# Reading the interface between a minibinder and HslJ

The surface our binder covers is a patch of β-strands and neighbouring loops on the heat shock protein HslJ from Chitinophaga. It mixes glycines and small polar residues with arginines, aspartates and hydrophobic side chains.

Here is the target: MLTKLILSATVVLLANTCNNKTATEKEQQDTTVTAAPAQQAPAADKPDPWSFIQKKRWNLIQLDGTTLEQSGIWLDFDTAQKRFSGNGGCNRLGGNYDADNQQIKFNQVISTRMACVDQAANERESSFLRLLSDHTYTFDIADQTLNLYDSGKVVLMFGMTDKPVATDRQ

And here is the starting minibinder, 67 residues long: NPEEYLEYTEEQIEIIEELFDAYFLNGDPAKIQRLLRRLIDMSPDEIEEVIRRLVPEYYEEVEKARQ

A model of the two together, with the target as the first chain:
Amino acid sequence: MLTKLILSATVVLLANTCNNKTATEKEQQDTTVTAAPAQQAPAADKPDPWSFIQKKRWNLIQLDGTTLEQSGIWLDFDTAQKRFSGNGGCNRLGGNYDADNQQIKFNQVISTRMACVDQAANERESSFLRLLSDHTYTFDIADQTLNLYDSGKVVLMFGMTDKPVATDRQ
Amino acid sequence: NPEEYLEYTEEQIEIIEELFDAYFLNGDPAKIQRLLRRLIDMSPDEIEEVIRRLVPEYYEEVEKARQ
């Protein structure tokens, strides 16, 4: 007796059988995971990721596959105006971004024009700005990292810290 | 043709950094104007040069935000 009723609705799954035999009450779903993953577990269950993202400073810890230590590169986000401010290691940065819960693109990236004494820092800043500007990434938050992907490959990875306390000298 | 990297005092850098945050992270136009005024008061003859060299594209955004 294999009658089971699934409200799947949706569709055609009515193999039913209205069999004449009993027992039916098995509220068991024919769950197969075919459909898994989607995962987009609708963030409906959770707060907008951007409300969390904007509260932290995001320090770059991997640039195009290369792990960085103390890069001096970071971004802060504002979700109300969809702008960001940051540091490229040698220069201060700012600009706009477009994003939803799955993708982000940075636009009109602007920076100051100072040079570091350390040439590797200048080159790292240049590479970061080139990868950041005018490119659409998918992203996720995994624990304490913000990961930006191009075609499934992590291109930029950030770890988070608290933002510093603002100091105003007039 | 010299490439122009810019040099600023530490106090000027602090004001410039705060100006970036004020503009890009939820700008308060009054705060932006106060920060620009302080840069001008520190180097009145050089403020235009500072803005033009530091943030040429940013200058237009700041002017627009002041309307």

The binder's first helix lies across the strands, while its opening loop meets target residues Arg113 to Ala115. Every structure and binding outcome here is computed rather than measured. We compare each step with the best design so far, and carry substitutions forward only when they improve on it.

## The end of the first helix

We begin with Phe24 to Ala and Asn26 to Ser, and by the model's reckoning this variant is a far weaker binder. Phe24 ordinarily covers target Arg83, Phe84, Ser85, Gly94 and Gly95, while Asn26 only grazes the surface. The variant cannot be placed reliably. Glycines leave room for a flat ring, so losing the ring is the likelier cause, though the pair doesn't isolate it.

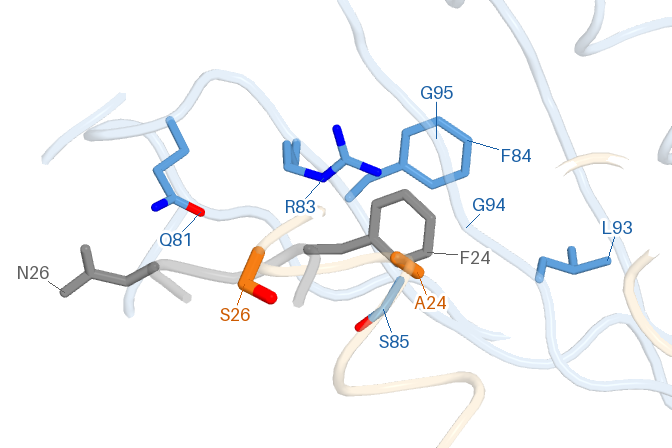
Phe24 to Ala and Asn26 to Ser, with old side chains gray, new ones orange, and target residues including Arg83, Ser85 and Gly94 blue. The close-ups each come from a single predicted structure, whose polar contacts are dashed; a bond that most other predictions lack is treated as absent in the text.

## The supporting helices

Glu61 to Val produces no net change in predicted binding. Neither side chain, out on the fourth helix, keeps contact with the target, although the pose shifts.

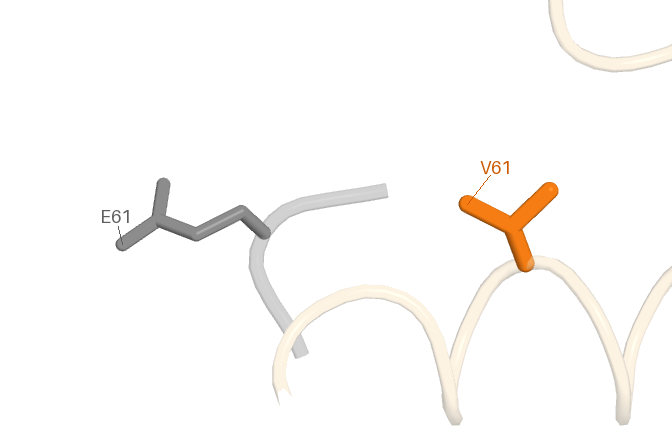
Glu61 to Val, with the old binder laid onto the new pose and no target residue close enough to draw.

With Val50 to Gln, the binder is predicted to bind more avidly. The pose shifts, but neither residue at this third-helix position touches the target steadily, so its contacts don't explain the gain. We carry Gln50 forward.

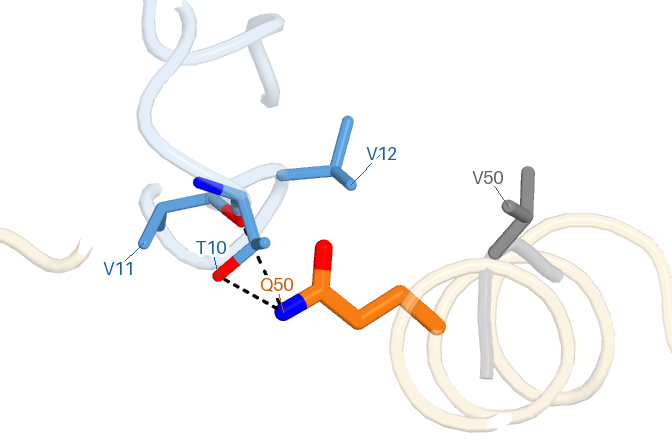
Val50 to Gln, overlaid in the new pose, with target Thr10, Val11 and Val12.

## The first helix and its flanking loops

The computed effect of Asp21 to Tyr on binding is unfavorable. The aspartate hydrogen-bonds to target Ser85 and forms a salt bridge with Arg92. Tyrosine instead rests against target Arg169 in a different pose, so giving up those polar links probably costs us.

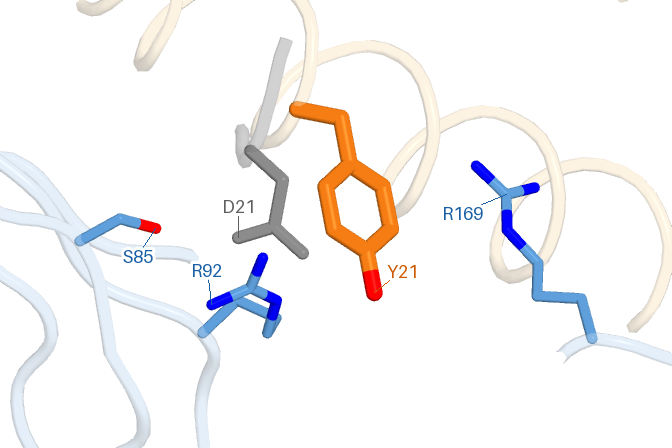
Asp21 to Tyr, with target Ser85, Arg92 and Arg169.

Glu4 to Pro with Glu7 to Arg makes, in the model's estimate, a much weaker binder. Both loop glutamates brush the target's N-terminal stretch, around Ser8, and the variant has no dependable pose. Proline restricts the backbone and arginine reverses a charge, but such light contacts hardly explain the loss.

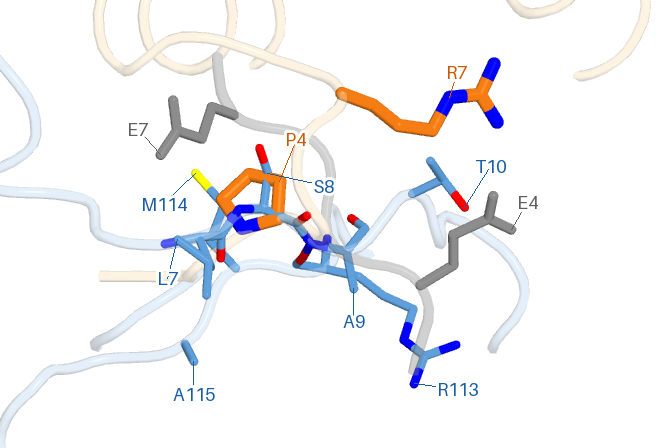
Glu4 to Pro and Glu7 to Arg, laid onto the earlier pose, with target Leu7, Ser8 and Arg113.

Leu6 to His with Glu7 to Trp produces a large loss in predicted binding. Both old residues skim target Leu7 and Ser8. In the shifted pose, histidine has no steady partner and tryptophan leans on target Lys4. We can't apportion the blame.

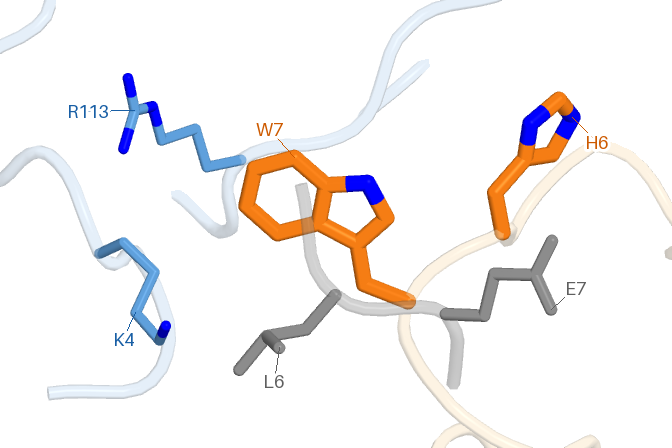
Leu6 to His and Glu7 to Trp, overlaid in the new pose, with target Lys4 and Arg113.

With Phe24 to Val and Gln50 to Ala, the binder is expected to bind far less avidly. No trustworthy pose emerges. Valine is hydrophobic but probably too short to replace the ring, which by now also reaches target Ile110. Losing the helpful Gln50 may contribute too.

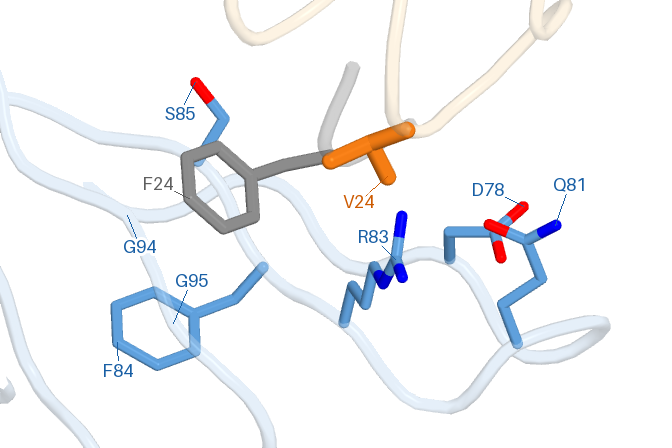
Phe24 to Val, laid onto the earlier pose, with target Arg83 to Ser85, Gly94 and Gly95.

For Leu6 to Gly, the modelled effect on binding is unfavorable. The light touch on target Leu7 and Ser8 disappears and the pose shifts, perhaps because glycine loosens the binder's loop.

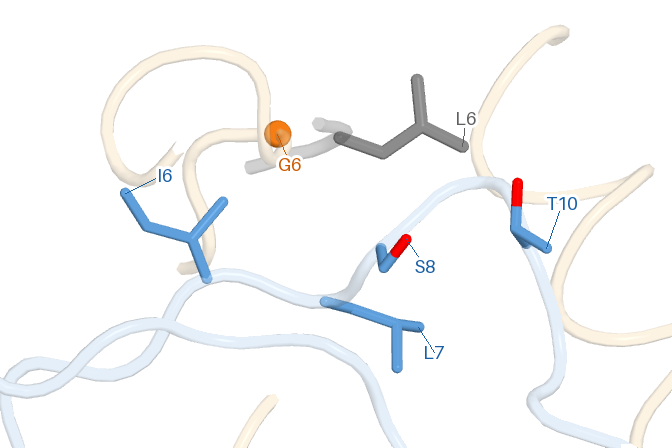
Leu6 to Gly, with target Ile6, Leu7, Ser8 and Thr10.

Phe24 to Ala and Asn26 to Ser return, now alongside Gln50, and the model rates the variant a weaker binder. Both small residues merely graze the area around target Arg83. As the pose shifts, binder Asp21 loses its hydrogen bond to target Ser85, and binder Leu25 leaves target Asp76. The ring may therefore help seat its neighbours.

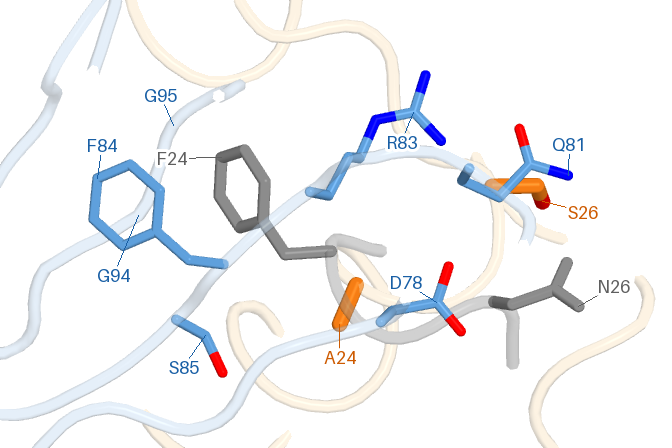
Phe24 to Ala and Asn26 to Ser, with target Asp78, Gln81, Arg83 and Ser85.

Tyr8 to Met with Glu17 to Leu brings a steep drop in computed binding. In the best design so far, Tyr8 has no steady contact, while Glu17 lies against target Arg92 and shares a backbone hydrogen bond with it. The variant's placement is uncertain, but leucine plausibly suits that charged neighbour poorly.

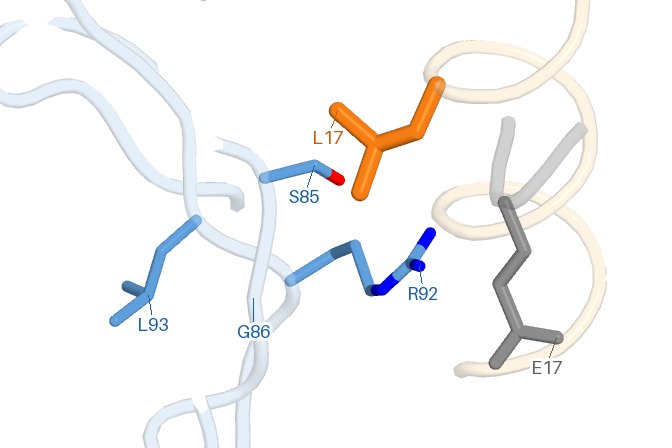
Glu17 to Leu, laid onto the earlier pose, with target Ser85, Gly86, Arg92 and Leu93.

With Glu3 to Gly and Leu25 to Gln, the binder is predicted to hold on far less tightly. Glu3 only brushes target Arg113, but Leu25 nestles against target Asp76, Phe77, Asp78, Phe84 and Ser85. Neither replacement keeps a contact, and binder Asp21 and Tyr23 lose their hydrogen bonds. Losing leucine's nonpolar packing seems the larger problem.

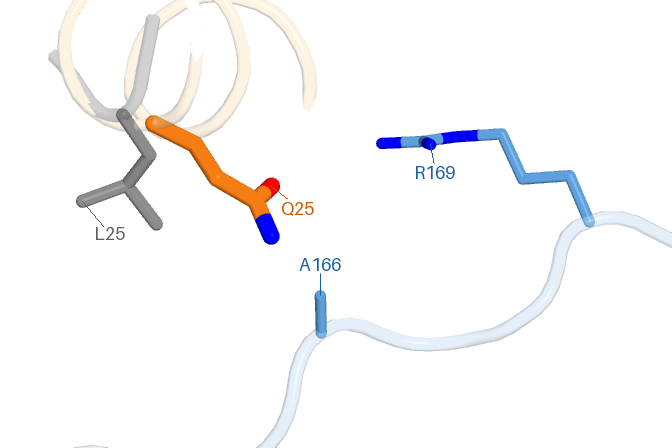
Leu25 to Gln, overlaid in the new pose, with target Ala166 and Arg169.

The predicted effect of Phe20 to Tyr on binding is strongly unfavorable. Phenylalanine fits against target Arg92, Leu93, Gly94 and Thr112, and with one added hydroxyl the model finds no convincing pose. Presumably this site has no room for the hydroxyl, or no hydrogen-bond partner to compensate for burying it.

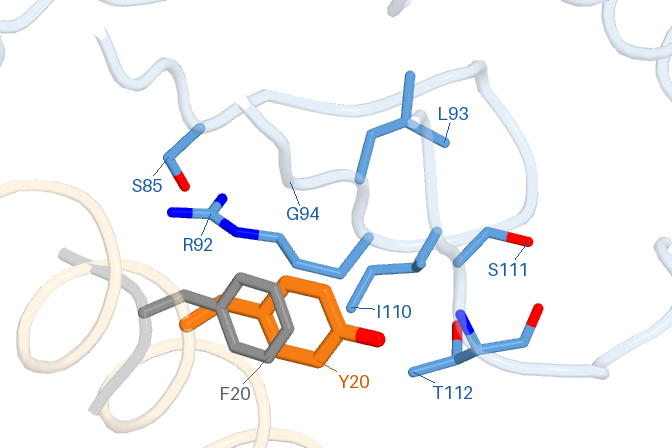
Phe20 to Tyr, with target Arg92, Leu93, Gly94 and Thr112.

## Around the target's Arg92 and Arg113

Arg53 to Glu gives, by the model's reckoning, about as good a binder as the best design so far. The pose moves, but neither side chain on the third helix finds a lasting partner.

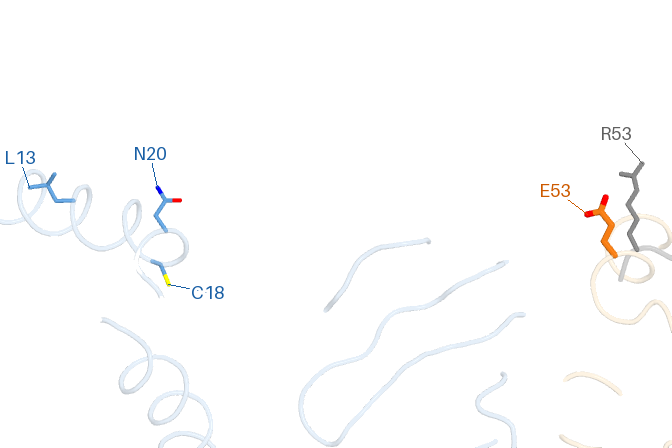
Arg53 to Glu, with target Leu13, Cys18 and Asn20.

Glu17 to Asp produces no net change in modelled binding. The shorter acid keeps the contacts with target Arg92 and adds a salt bridge, while binder Gln50 reaches target Arg113. Extra contacts, we see, need not make a better design.

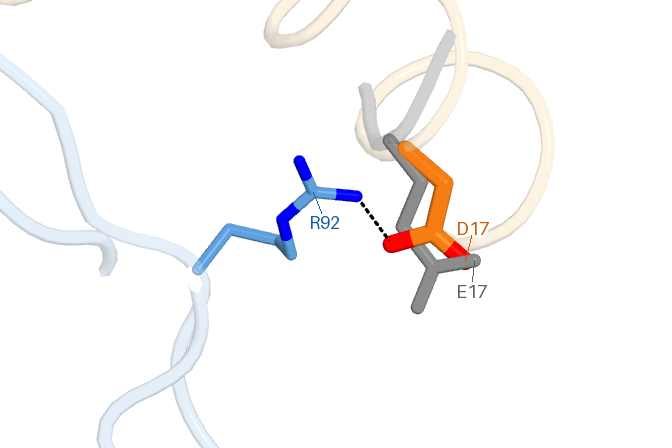
Glu17 to Asp, with target Arg92.

With Arg53 to Glu and Val55 to Phe together, the binder is expected to bind more avidly. Glu53 now forms a salt bridge with target Arg113, while Phe55, in a loop, makes no steady target contact. Since Glu53 alone is neutral, the phenylalanine seems to matter, perhaps by favoring the shifted pose in which the charges meet. We keep both.

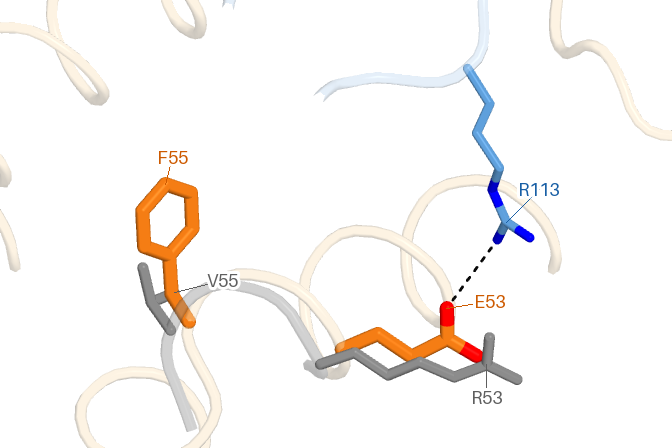
Arg53 to Glu and Val55 to Phe, overlaid in the new pose, with target Arg113.

For Phe24 to Glu with Leu25 to Glu, the computed effect on binding is heavily unfavorable. Both give up their hydrophobic packing across the strands. Glu24 gains a hydrogen bond to target Ser85 and a salt bridge to Arg92, but sits near the like-charged Asp76, and Glu25 just skims target Ala166. Binder Phe20 also slips off target Gly94 and Thr112. Polar links apparently cannot repay the lost packing.

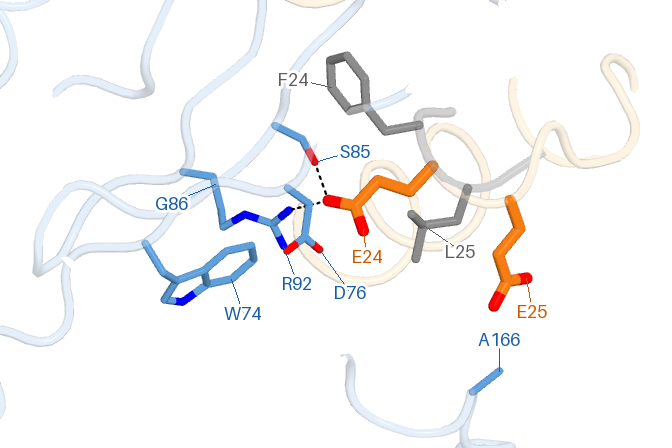
Phe24 to Glu and Leu25 to Glu, overlaid in the new pose, with target Asp76, Ser85, Arg92 and Ala166.

Leu6 to Phe with Glu48 to Arg makes a stronger binder, as the model sees it. Here Leu6 shares a backbone-to-backbone hydrogen bond with target Arg113. Phenylalanine keeps it and also lies against the arginine, a pairing that suits aromatic rings. Position 48, on the third helix, has no steady contact before or after, so Phe6 is the more visible explanation, though untested alone. Both go forward.

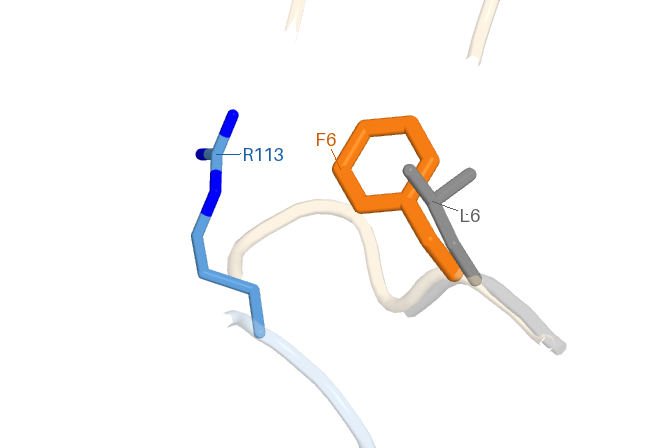
Leu6 to Phe, with target Arg113.

Phe6 to Asp with Asp21 to Leu produces a loss in predicted binding. Asp6 retains the contacts with target Arg113 and adds a salt bridge. Leu21 touches target Trp74, but surrenders the aspartate's links to Ser85 and Arg92. That echoes the tyrosine substitution, and suggests those links outweigh aspartate's closeness to target Asp76.

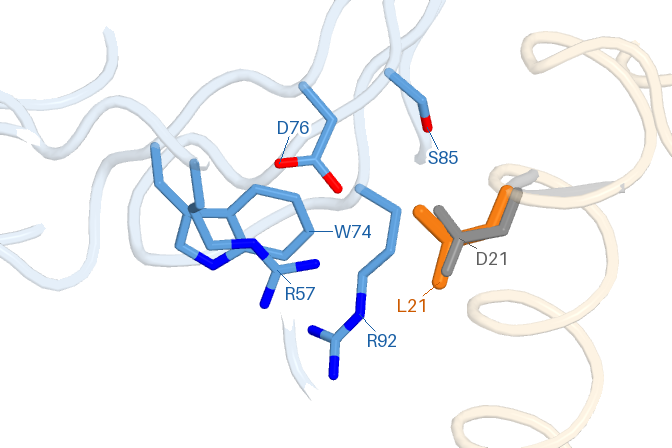
Asp21 to Leu, with target Trp74, Asp76, Ser85 and Arg92.

## The whole interface

The best design overall carries Leu6 to Phe, Glu48 to Arg, Val50 to Gln, Arg53 to Glu and Val55 to Phe. Its predicted binding is far better than the start's, and its interface is modelled with confidence.

Here is its sequence: NPEEYFEYTEEQIEIIEELFDAYFLNGDPAKIQRLLRRLIDMSPDEIREQIRELFPEYYEEVEKARQ

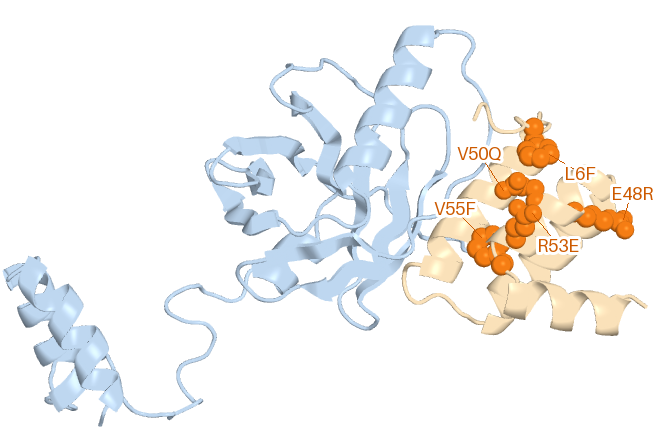
The whole final complex, with the target pale blue, the binder pale orange, and side chains that differ from the start as orange spheres.

So what does this target want? Over its strands, the predictions favor phenylalanines at binder positions 20 and 24, both against target Gly94, with leucine at 25. Around that core they favor aspartate at 21 for target Ser85 and Arg92, and accept either acid at 17.

At target Arg113, the favored design offers a backbone hydrogen bond and an aromatic ring from position 6, a hydrogen bond from Gln50 and a negative charge from Glu53. Binder Phe55 appears to help indirectly.

The predictions argue against small or charged residues at 24, polar ones at 25, a hydroxyl on the ring at 20, uncharged replacements at 17 or 21, and glycine at 6. Several of those warnings rest on paired substitutions, but together they favor keeping the nonpolar centre intact and giving the target's arginines suitable partners around it.